The target is a putative nucleotidyltransferase from Cyanophyceae.

Target sequence: MTQQQLSPILQELQLHMKEIYADRLHSLVLFGSQARGEANQDSDIDILVILKDEVDSWTEIKRTGGFIAQLSLENNILINNIFVSAQQFSEQNTALMRNVKREGIPI

Starting minibinder sequence: DRAAAEAELARYADFLERILRKDLAYRAALQVDVPEETDANMDNEAVQDELVAKLPPELQRDGRRFGAELVEAKRQELEAELAAQ

Predicted structure:
Amino acid sequence: MTQQQLSPILQELQLHMKEIYADRLHSLVLFGSQARGEANQDSDIDILVILKDEVDSWTEIKRTGGFIAQLSLENNILINNIFVSAQQFSEQNTALMRNVKREGIPI
Amino acid sequence: DRAAAEAELARYADFLERILRKDLAYRAALQVDVPEETDANMDNEAVQDELVAKLPPELQRDGRRFGAELVEAKRQELEAELAAQ
């Protein structure tokens, strides 16, 4: 996927997340193969959604799921979100968090 | 045309299943520190399936129910579009 194809998708995602979460939204971070520069035509878009307060990730997956499924269909690409709190992102040192801290691109 | 609508619904359902599987796999990966190789292979559906299987069975059932609810909502949308033609 090219940067020209990626940017409009990320902009629409960002606008929607800002609408849903407003002041709860701390940041959005692109990670995975797109962020690593290893993406091909079939690569997913992986986004870490950082919220300021406590997060139950399943609740937030459900809240955004309809929008994400439609956006993915329209662009013929899978879009996946991980929801974490700012505290969890700051404190957790799992492989996933280390990878995002190392290679993630704020959007 | 009905055939086109059915094909779109099938594509929607396929995307949704794949999205939810990977989203739930990442949710499982948040609970434990997976090896670096596992995280690097998160695009692999077999890896995703192994991670999802670690979630409580109730959450797995909730995922399937949520997916079915969204597919039904999409079906209703497409049926309304056909009726308007």
């Amino acid at each position: 996927m090219t940067q020209q194809q990626l940017s409009p998708i990320l902009q629409e995602l960002q606008l929607h997340m800002k609408e849903i979460y407003a002041d709860r939204l701390h940041s959005l971070v692109l990670f995975g193969s797109q962020a690593r520069g290893e993406a091909n035509q079939d690569s997913d878009i992986d986004i870490l959604v950082i919220l300021k307060d406590e997060v139950d990730s399943w609740t937030e997956i459900k809240r955004t799921g309809g929008f994400i499924a439609q956006l993915s269909l329209e662009n013929n690409i899978l879009i996946n979100n991980i929801f974490v709190s700012a505290q969890q992102f700051s404190e957790q040192n799992t492989a996933l968090m280390r990878n995002v801290k190392r290679e993630g691109i704020p959007i | 045309d009905r055939a086109a609508a059915e094909a779109e619904l099938a594509r929607y359902a396929d995307f949704l299943e794949r999205i939810l599987r990977k989203d739930l796999a990442y949710r499982a990966a948040l609970q434990v520190d997976v090896p670096e190789e596992t995280d690097a292979n998160m695009d692999n559906e077999a890896v995703q399936d192994e991670l999802v299987a670690k979630l409580p069975p109730e959450l797995q059932r909730d995922g399937r129910r949520f997916g079915a609810e969204l597919v039904e909502a999409k079906r209703q949308e497409l049926e309304a579009e056909l009726a308007a033609q």

All structures, and all judgements of whether a change helps, harms or preserves binding, are computed rather than measured.

Round 1 makes L16I in the binder's first helix, which on this prediction would weaken binding. Leucine and isoleucine both rest against target Ala69, so the local contact does not explain the result. The cost may be indirect: binder Asp23 loses its hydrogen bonds to target Asn80 and the Asn81 backbone, and binder Arg27 its salt bridge to target Asp56. The starting design remains the incumbent, the best so far and the basis for the next mutation.

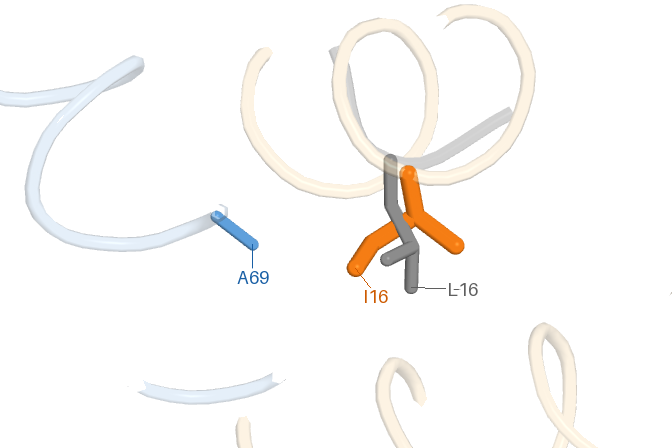
L16I beside target Ala69, with the old side chain in gray, the new one in orange and the target in blue. Each close-up shows one of several predicted models, with close polar atoms joined by dashes; the text counts only contacts that most of the models share.

Round 2 tries Y12N, also in helix 1, and predicted affinity falls sharply. Binder Tyr12 lies against target Ala69 and Leu73, whereas asparagine only grazes these residues and Gln70. A short polar amide probably cannot cover this nonpolar helical surface as the ring does. Binder Ile19 and Asp23 also lose hydrogen bonds to target Asn80, and new ones elsewhere do not compensate. Tyr12 stays.

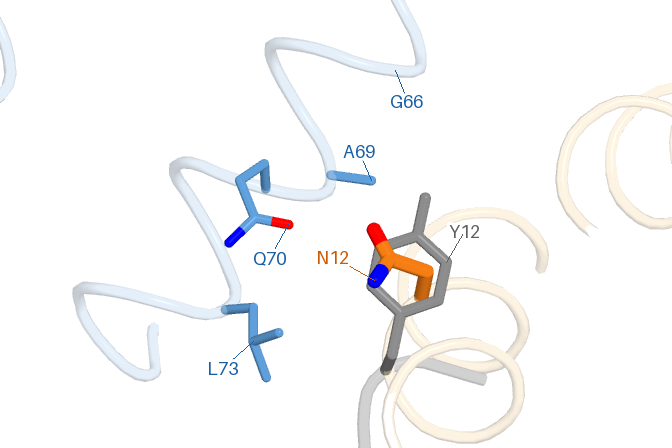
Y12N with target Gly66, Ala69, Gln70 and Leu73.

Round 3 combines D1G/D39V, and modelled affinity stands above the incumbent's. In binder helix 2, Asp39 touches target Leu96 and hydrogen-bonds to Asn99. Valine gives up that bond but fits against Ala95, Leu96 and Asn99, plausibly a better match for a partly hydrophobic patch. Binder Tyr26 also gains a hydrogen bond to target Asp46. The binder's first residue has no stable target contact in either form, but the round does not separate the two mutations. Both are carried forward.

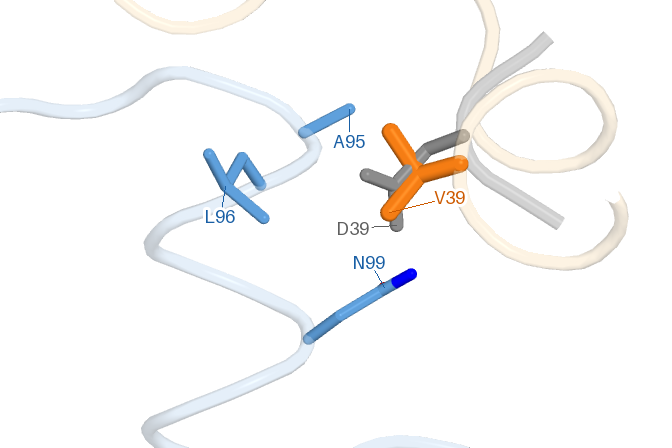
D39V with target Ala95, Leu96 and Asn99.

Round 4 tests R18K in helix 1, which is expected to make binding little different. Arginine and lysine both lean on target Leu78, probably through the hydrocarbon stretch that each carries below its charged tip. The incumbent keeps Arg18.

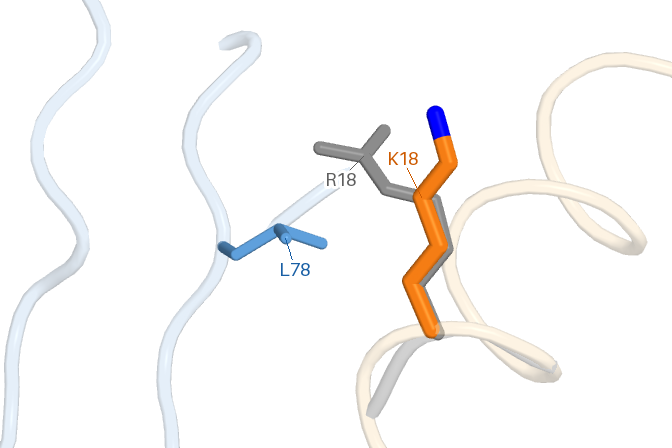
R18K beside target Leu78.

Round 5 places K74R in helix 4, and the variant's computed affinity decreases. Binder Lys74 hydrogen-bonds to target Gln70, while arginine makes only glancing contact there. Farther away, binder Leu30 loses contact with target Ile82 and Val84, and binder Glu8 with target Leu73. Since the charge is unchanged, the shape of lysine's tip may be what suits this site. Lys74 is retained.

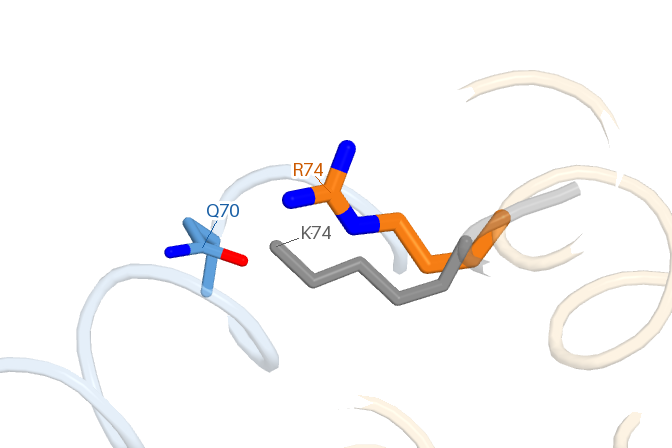
K74R beside target Gln70.

Round 6 pairs F15H/K74L, leaving predicted affinity far below the incumbent's. In binder helix 1, Phe15 spreads across target Ser72, Leu73, Asn76, Ile77 and Leu78, where a helix runs into a loop. The smaller, more polar histidine keeps only Ser72 and Leu73. Leucine at binder position 74 cannot hydrogen-bond to target Gln70 and finds no lasting partner. Either loss could matter, and their shares are unknown. Neither mutation is kept.

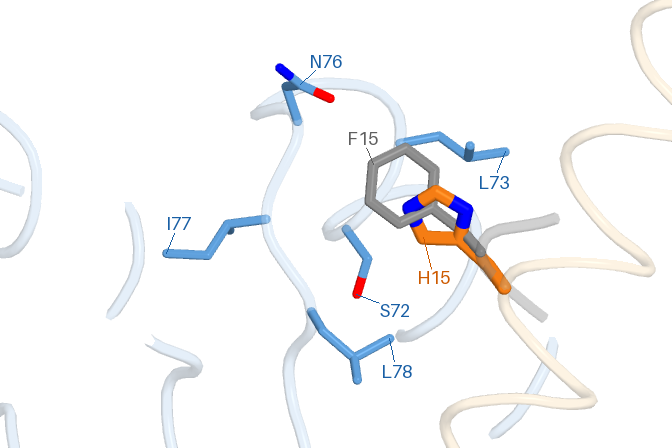
F15H with target Ser72, Leu73, Asn76, Ile77 and Leu78.

Round 7 introduces F66Y in helix 4, which on this prediction would leave binding about the same. Binder Phe66 contacts target Trp58, Lys62 and Gly65. Tyrosine keeps the first two and exchanges the Gly65 contact for a hydrogen bond to the Lys62 backbone, apparently an even trade. Phe66 stays.

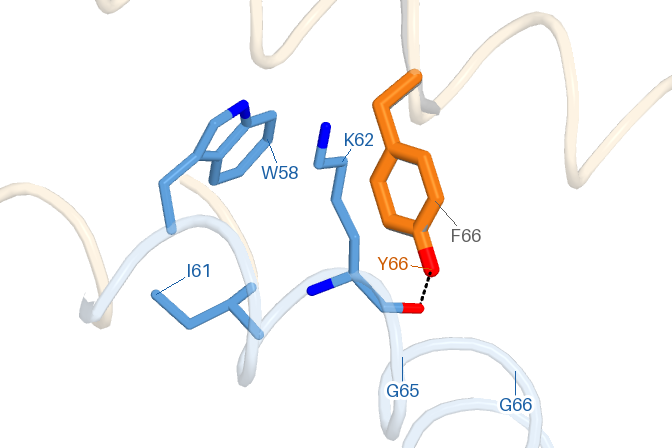
F66Y with target Trp58, Ile61, Lys62, Gly65 and Gly66.

Round 8 makes L16V, and predicted affinity increases. Valine only brushes target Ala69, which leucine contacts fully, so the gain is not explained locally. In helix 4, however, binder Leu59 now meets target Trp58, and binder Asp62 hydrogen-bonds to the same tryptophan. A smaller residue at position 16 may let the binder's helices settle differently. Isoleucine branches at the same carbon yet fares worse in round 1, which points to size more than branching. Val16 joins the incumbent.

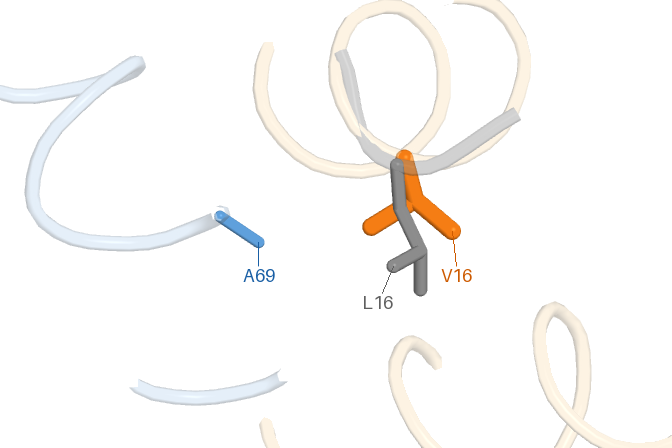
L16V beside target Ala69.

Round 9 tries L20R/E36Y, and computed affinity stands level with the incumbent's. In helix 1, binder Leu20 has marginal contact with target Trp58 and Ile61, and arginine has none that persists. In helix 2, binder Glu36 touches target Ala95 and forms salt bridges with Arg98 and Arg102, all of which tyrosine exchanges for contact with Asn99. The contacts do not explain why these losses are tolerated, and one mutation could be masking the other. Neither is adopted.

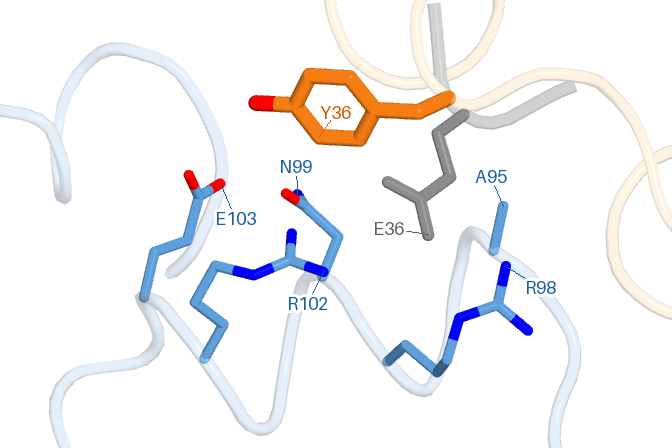
E36Y with target Ala95, Arg98, Asn99, Arg102 and Glu103.

Round 10 combines R18K/P35N, which is modelled to make no real difference to binding. Lysine again preserves the contact with target Leu78. Binder position 35, in a loop, only skims target Ala95 as either proline or asparagine, so there seems little to gain or lose there. The incumbent is unchanged.

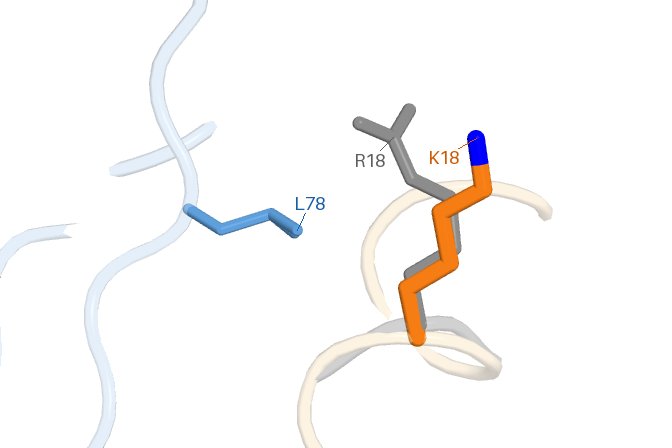
R18K, from the R18K/P35N variant, beside target Leu78.

Round 11 puts R27I into helix 1, and the variant's modelled affinity rises. Binder Arg27 forms a salt bridge with target Asp56 and lies along Trp58. Isoleucine sacrifices the charge pair but nestles against target Ser57, Trp58 and Ile61, while binder Leu20 also comes to rest on Trp58. The likely lesson is that this aromatic and aliphatic surface gains more from compact hydrophobic cover than from a salt bridge at its edge. Ile27 is carried forward.

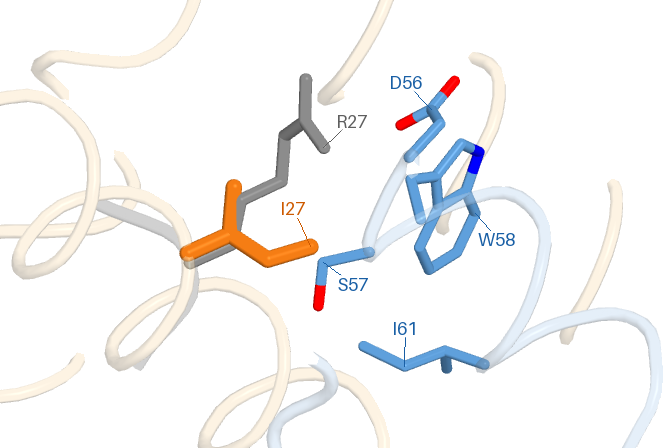
R27I with target Asp56, Ser57, Trp58 and Ile61.

Round 12 tests I19S in helix 1, with predicted affinity on a par with the incumbent's. Binder Ile19 contacts target Ile68, Ala69 and Leu78, and its backbone hydrogen-bonds to Asn80. Serine loses the nonpolar contacts, keeps the backbone bond and adds a hydrogen bond to the backbone of target Ile79. Engaging that strand may offset the lost packing. The incumbent retains Ile19.

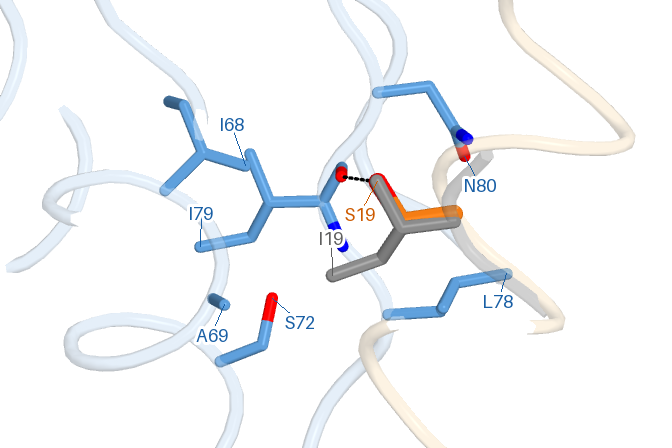
I19S with target Ile68, Ala69, Ser72, Leu78, Ile79 and Asn80.

Round 13 makes D23S, one helical turn along, which on this prediction would leave binding much as it is. Like aspartate, serine touches target Ile61 and hydrogen-bonds to Asn80. It loses the bond to the Asn81 backbone but adds one from its own backbone to Asn80. Binder Ile19 and Tyr26 lose their hydrogen bonds to target Asn80 and Asp46, respectively, so this polar network seems able to rearrange at little cost. Asp23 stays.

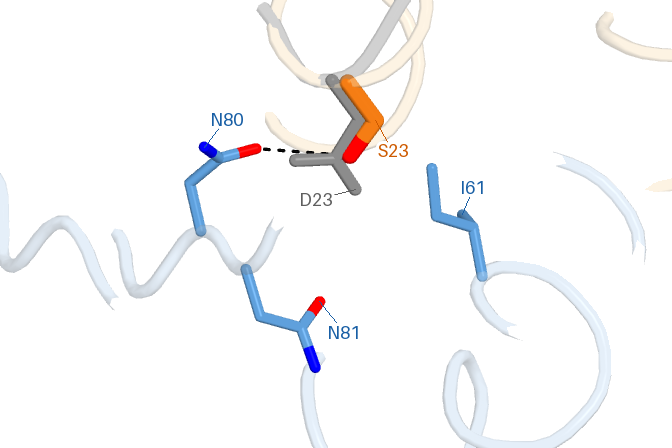
D23S with target Ile61, Asn80 and Asn81.

Round 14 introduces Y26R in helix 1, and computed affinity is maintained. Binder Tyr26 sits among target Phe31, Asp46, Ile82 and Leu96, hydrogen-bonding to Asp46. Arginine keeps all of these neighbours except Leu96 and engages Asp46 through a salt bridge. Its long chain and positive tip plausibly stand in for the ring and hydroxyl. Tyr26 remains in the incumbent.

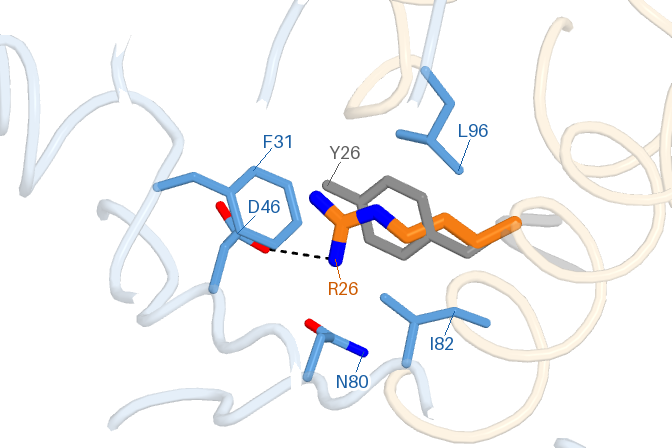
Y26R with target Phe31, Asp46, Asn80, Ile82 and Leu96.

Round 15 tries F66H, after which modelled affinity stands level with the incumbent's. Histidine holds on to target Trp58 and Lys62 but lacks phenylalanine's contact with Gly65. Together with the tyrosine variant, this suggests that the Gly65 contact is dispensable and that a more polar ring is acceptable here. The mutation is not taken up.

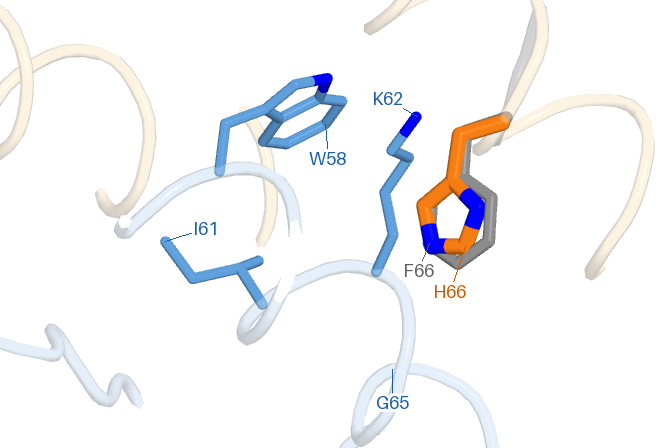
F66H with target Trp58, Ile61, Lys62 and Gly65.

Round 16 pairs V39L/F66R, which is expected to make binding neither stronger nor weaker. Leucine keeps valine's contacts with target Ala95 and Leu96 and drops Asn99. Arginine at binder position 66 behaves much like tyrosine, leaving target Gly65, lying against Trp58 and Lys62, and hydrogen-bonding to the Lys62 backbone. Both sites keep most of their packing, which may explain the tolerance, although neither mutation is tested alone. Val39 and Phe66 stay.

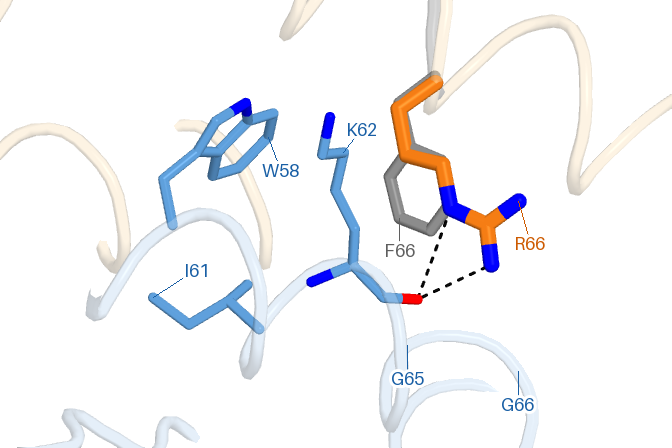
F66R with target Trp58, Ile61, Lys62, Gly65 and Gly66.

Round 17 makes R11K in helix 1, and the variant's predicted affinity holds steady. Binder Arg11 rests on target Leu73 and hydrogen-bonds to its backbone. Lysine stays against Leu73 but bonds to target Asn76 instead, so either long, basic side chain appears able to find a partner near the end of this target helix. Arg11 is retained.

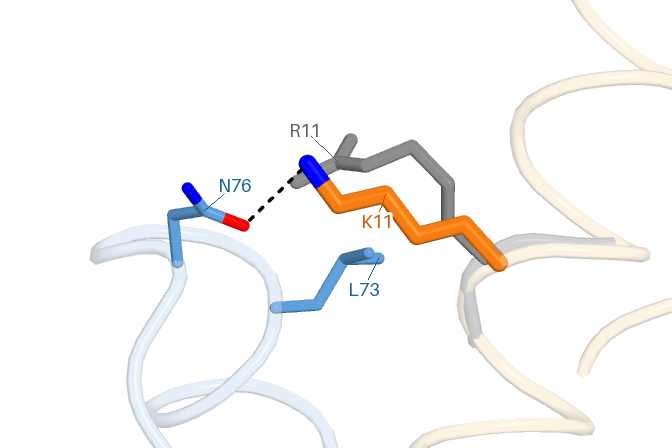
R11K with target Leu73 and Asn76.

Round 18 combines D23Q/V52I, and computed affinity is about equal to the incumbent's. Glutamine preserves aspartate's contact with target Ile61 and its bond to the Asn81 backbone, while swapping a hydrogen bond to Asn80 for one to the Asn81 side chain. As in round 13, binder Ile19 and Tyr26 lose their bonds to target Asn80 and Asp46. Binder position 52, in helix 3, has no consistent target contact with either residue. Neither mutation is kept.

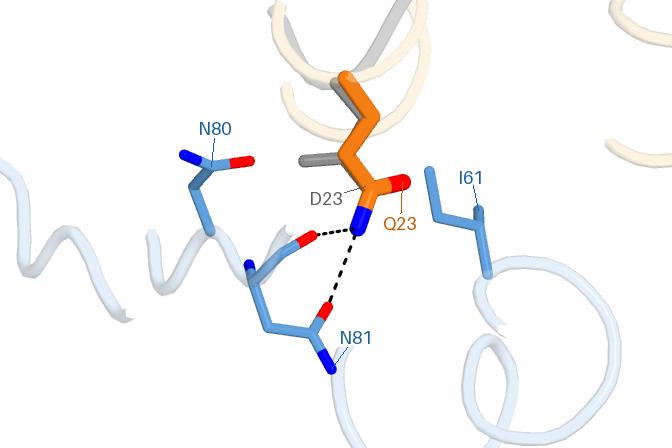
D23Q with target Ile61, Asn80 and Asn81.

Round 19 tests Y26L, which on this prediction would leave binding essentially unchanged. Leucine keeps tyrosine's contacts with target Ile82 and Leu96 but loses Phe31 and Asp46, including the hydrogen bond. Tyrosine, arginine and leucine all reach Ile82, suggesting that covering it may matter more than bonding to Asp46. Tyr26 stays.

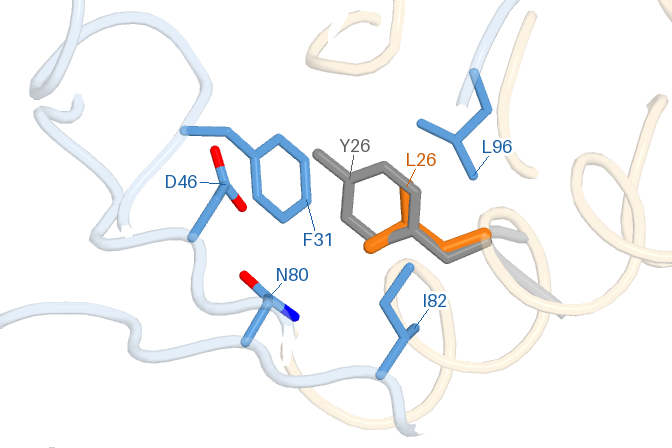
Y26L with target Phe31, Asp46, Asn80, Ile82 and Leu96.

The best design overall is the incumbent from round 11, carrying D1G/L16V/R27I/D39V. It is predicted to bind far better than the starting design, and its interface is modelled with confidence.

Final sequence: GRAAAEAELARYADFVERILRKDLAYIAALQVDVPEETVANMDNEAVQDELVAKLPPELQRDGRRFGAELVEAKRQELEAELAAQ

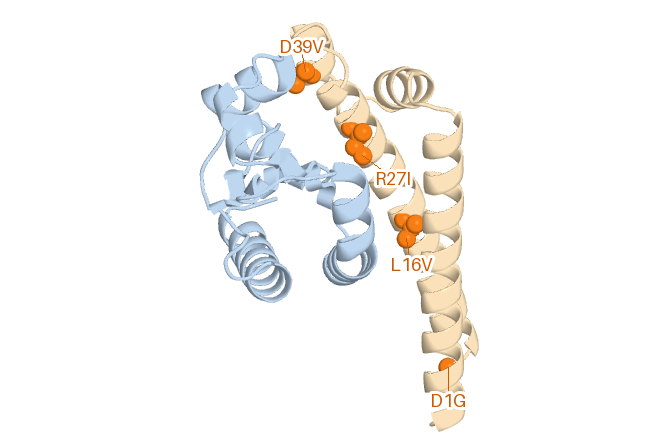
The final complex, with the target in pale blue, the binder in pale orange and the side chains that differ from the start as orange spheres.

The predictions favor a binder whose first helix carries most of the interface, supported by helices 2 and 4. The clearest preference is for aromatic cover from target Ala69 to Leu78, supplied by binder Tyr12 and probably Phe15, although the latter is only changed together with Lys74. A compact hydrophobic residue is favored at binder position 27, against target Trp58 and Ile61. The same may hold at binder position 39, against target Ala95 and Leu96, where the evidence comes from paired mutations. At binder position 16, valine is preferred to leucine, and leucine to isoleucine, even though valine touches the target least.

Other binder positions allow more freedom, with no predicted gain from the alternatives tried. Positions 11 and 18 accept either arginine or lysine, and position 19 accepts isoleucine or a hydrogen-bonding serine. Position 23 accommodates several polar residues that bond to target Asn80 or Asn81. Binder positions 26 and 66 take varied side chains, all of which still reach target Ile82 in the first case and target Trp58 and Lys62 in the second. On these predictions, the changes to avoid are a small polar residue in place of binder Tyr12, isoleucine at position 16, arginine in place of the Lys74 that bonds to target Gln70, and the combined loss of binder Phe15 and Lys74.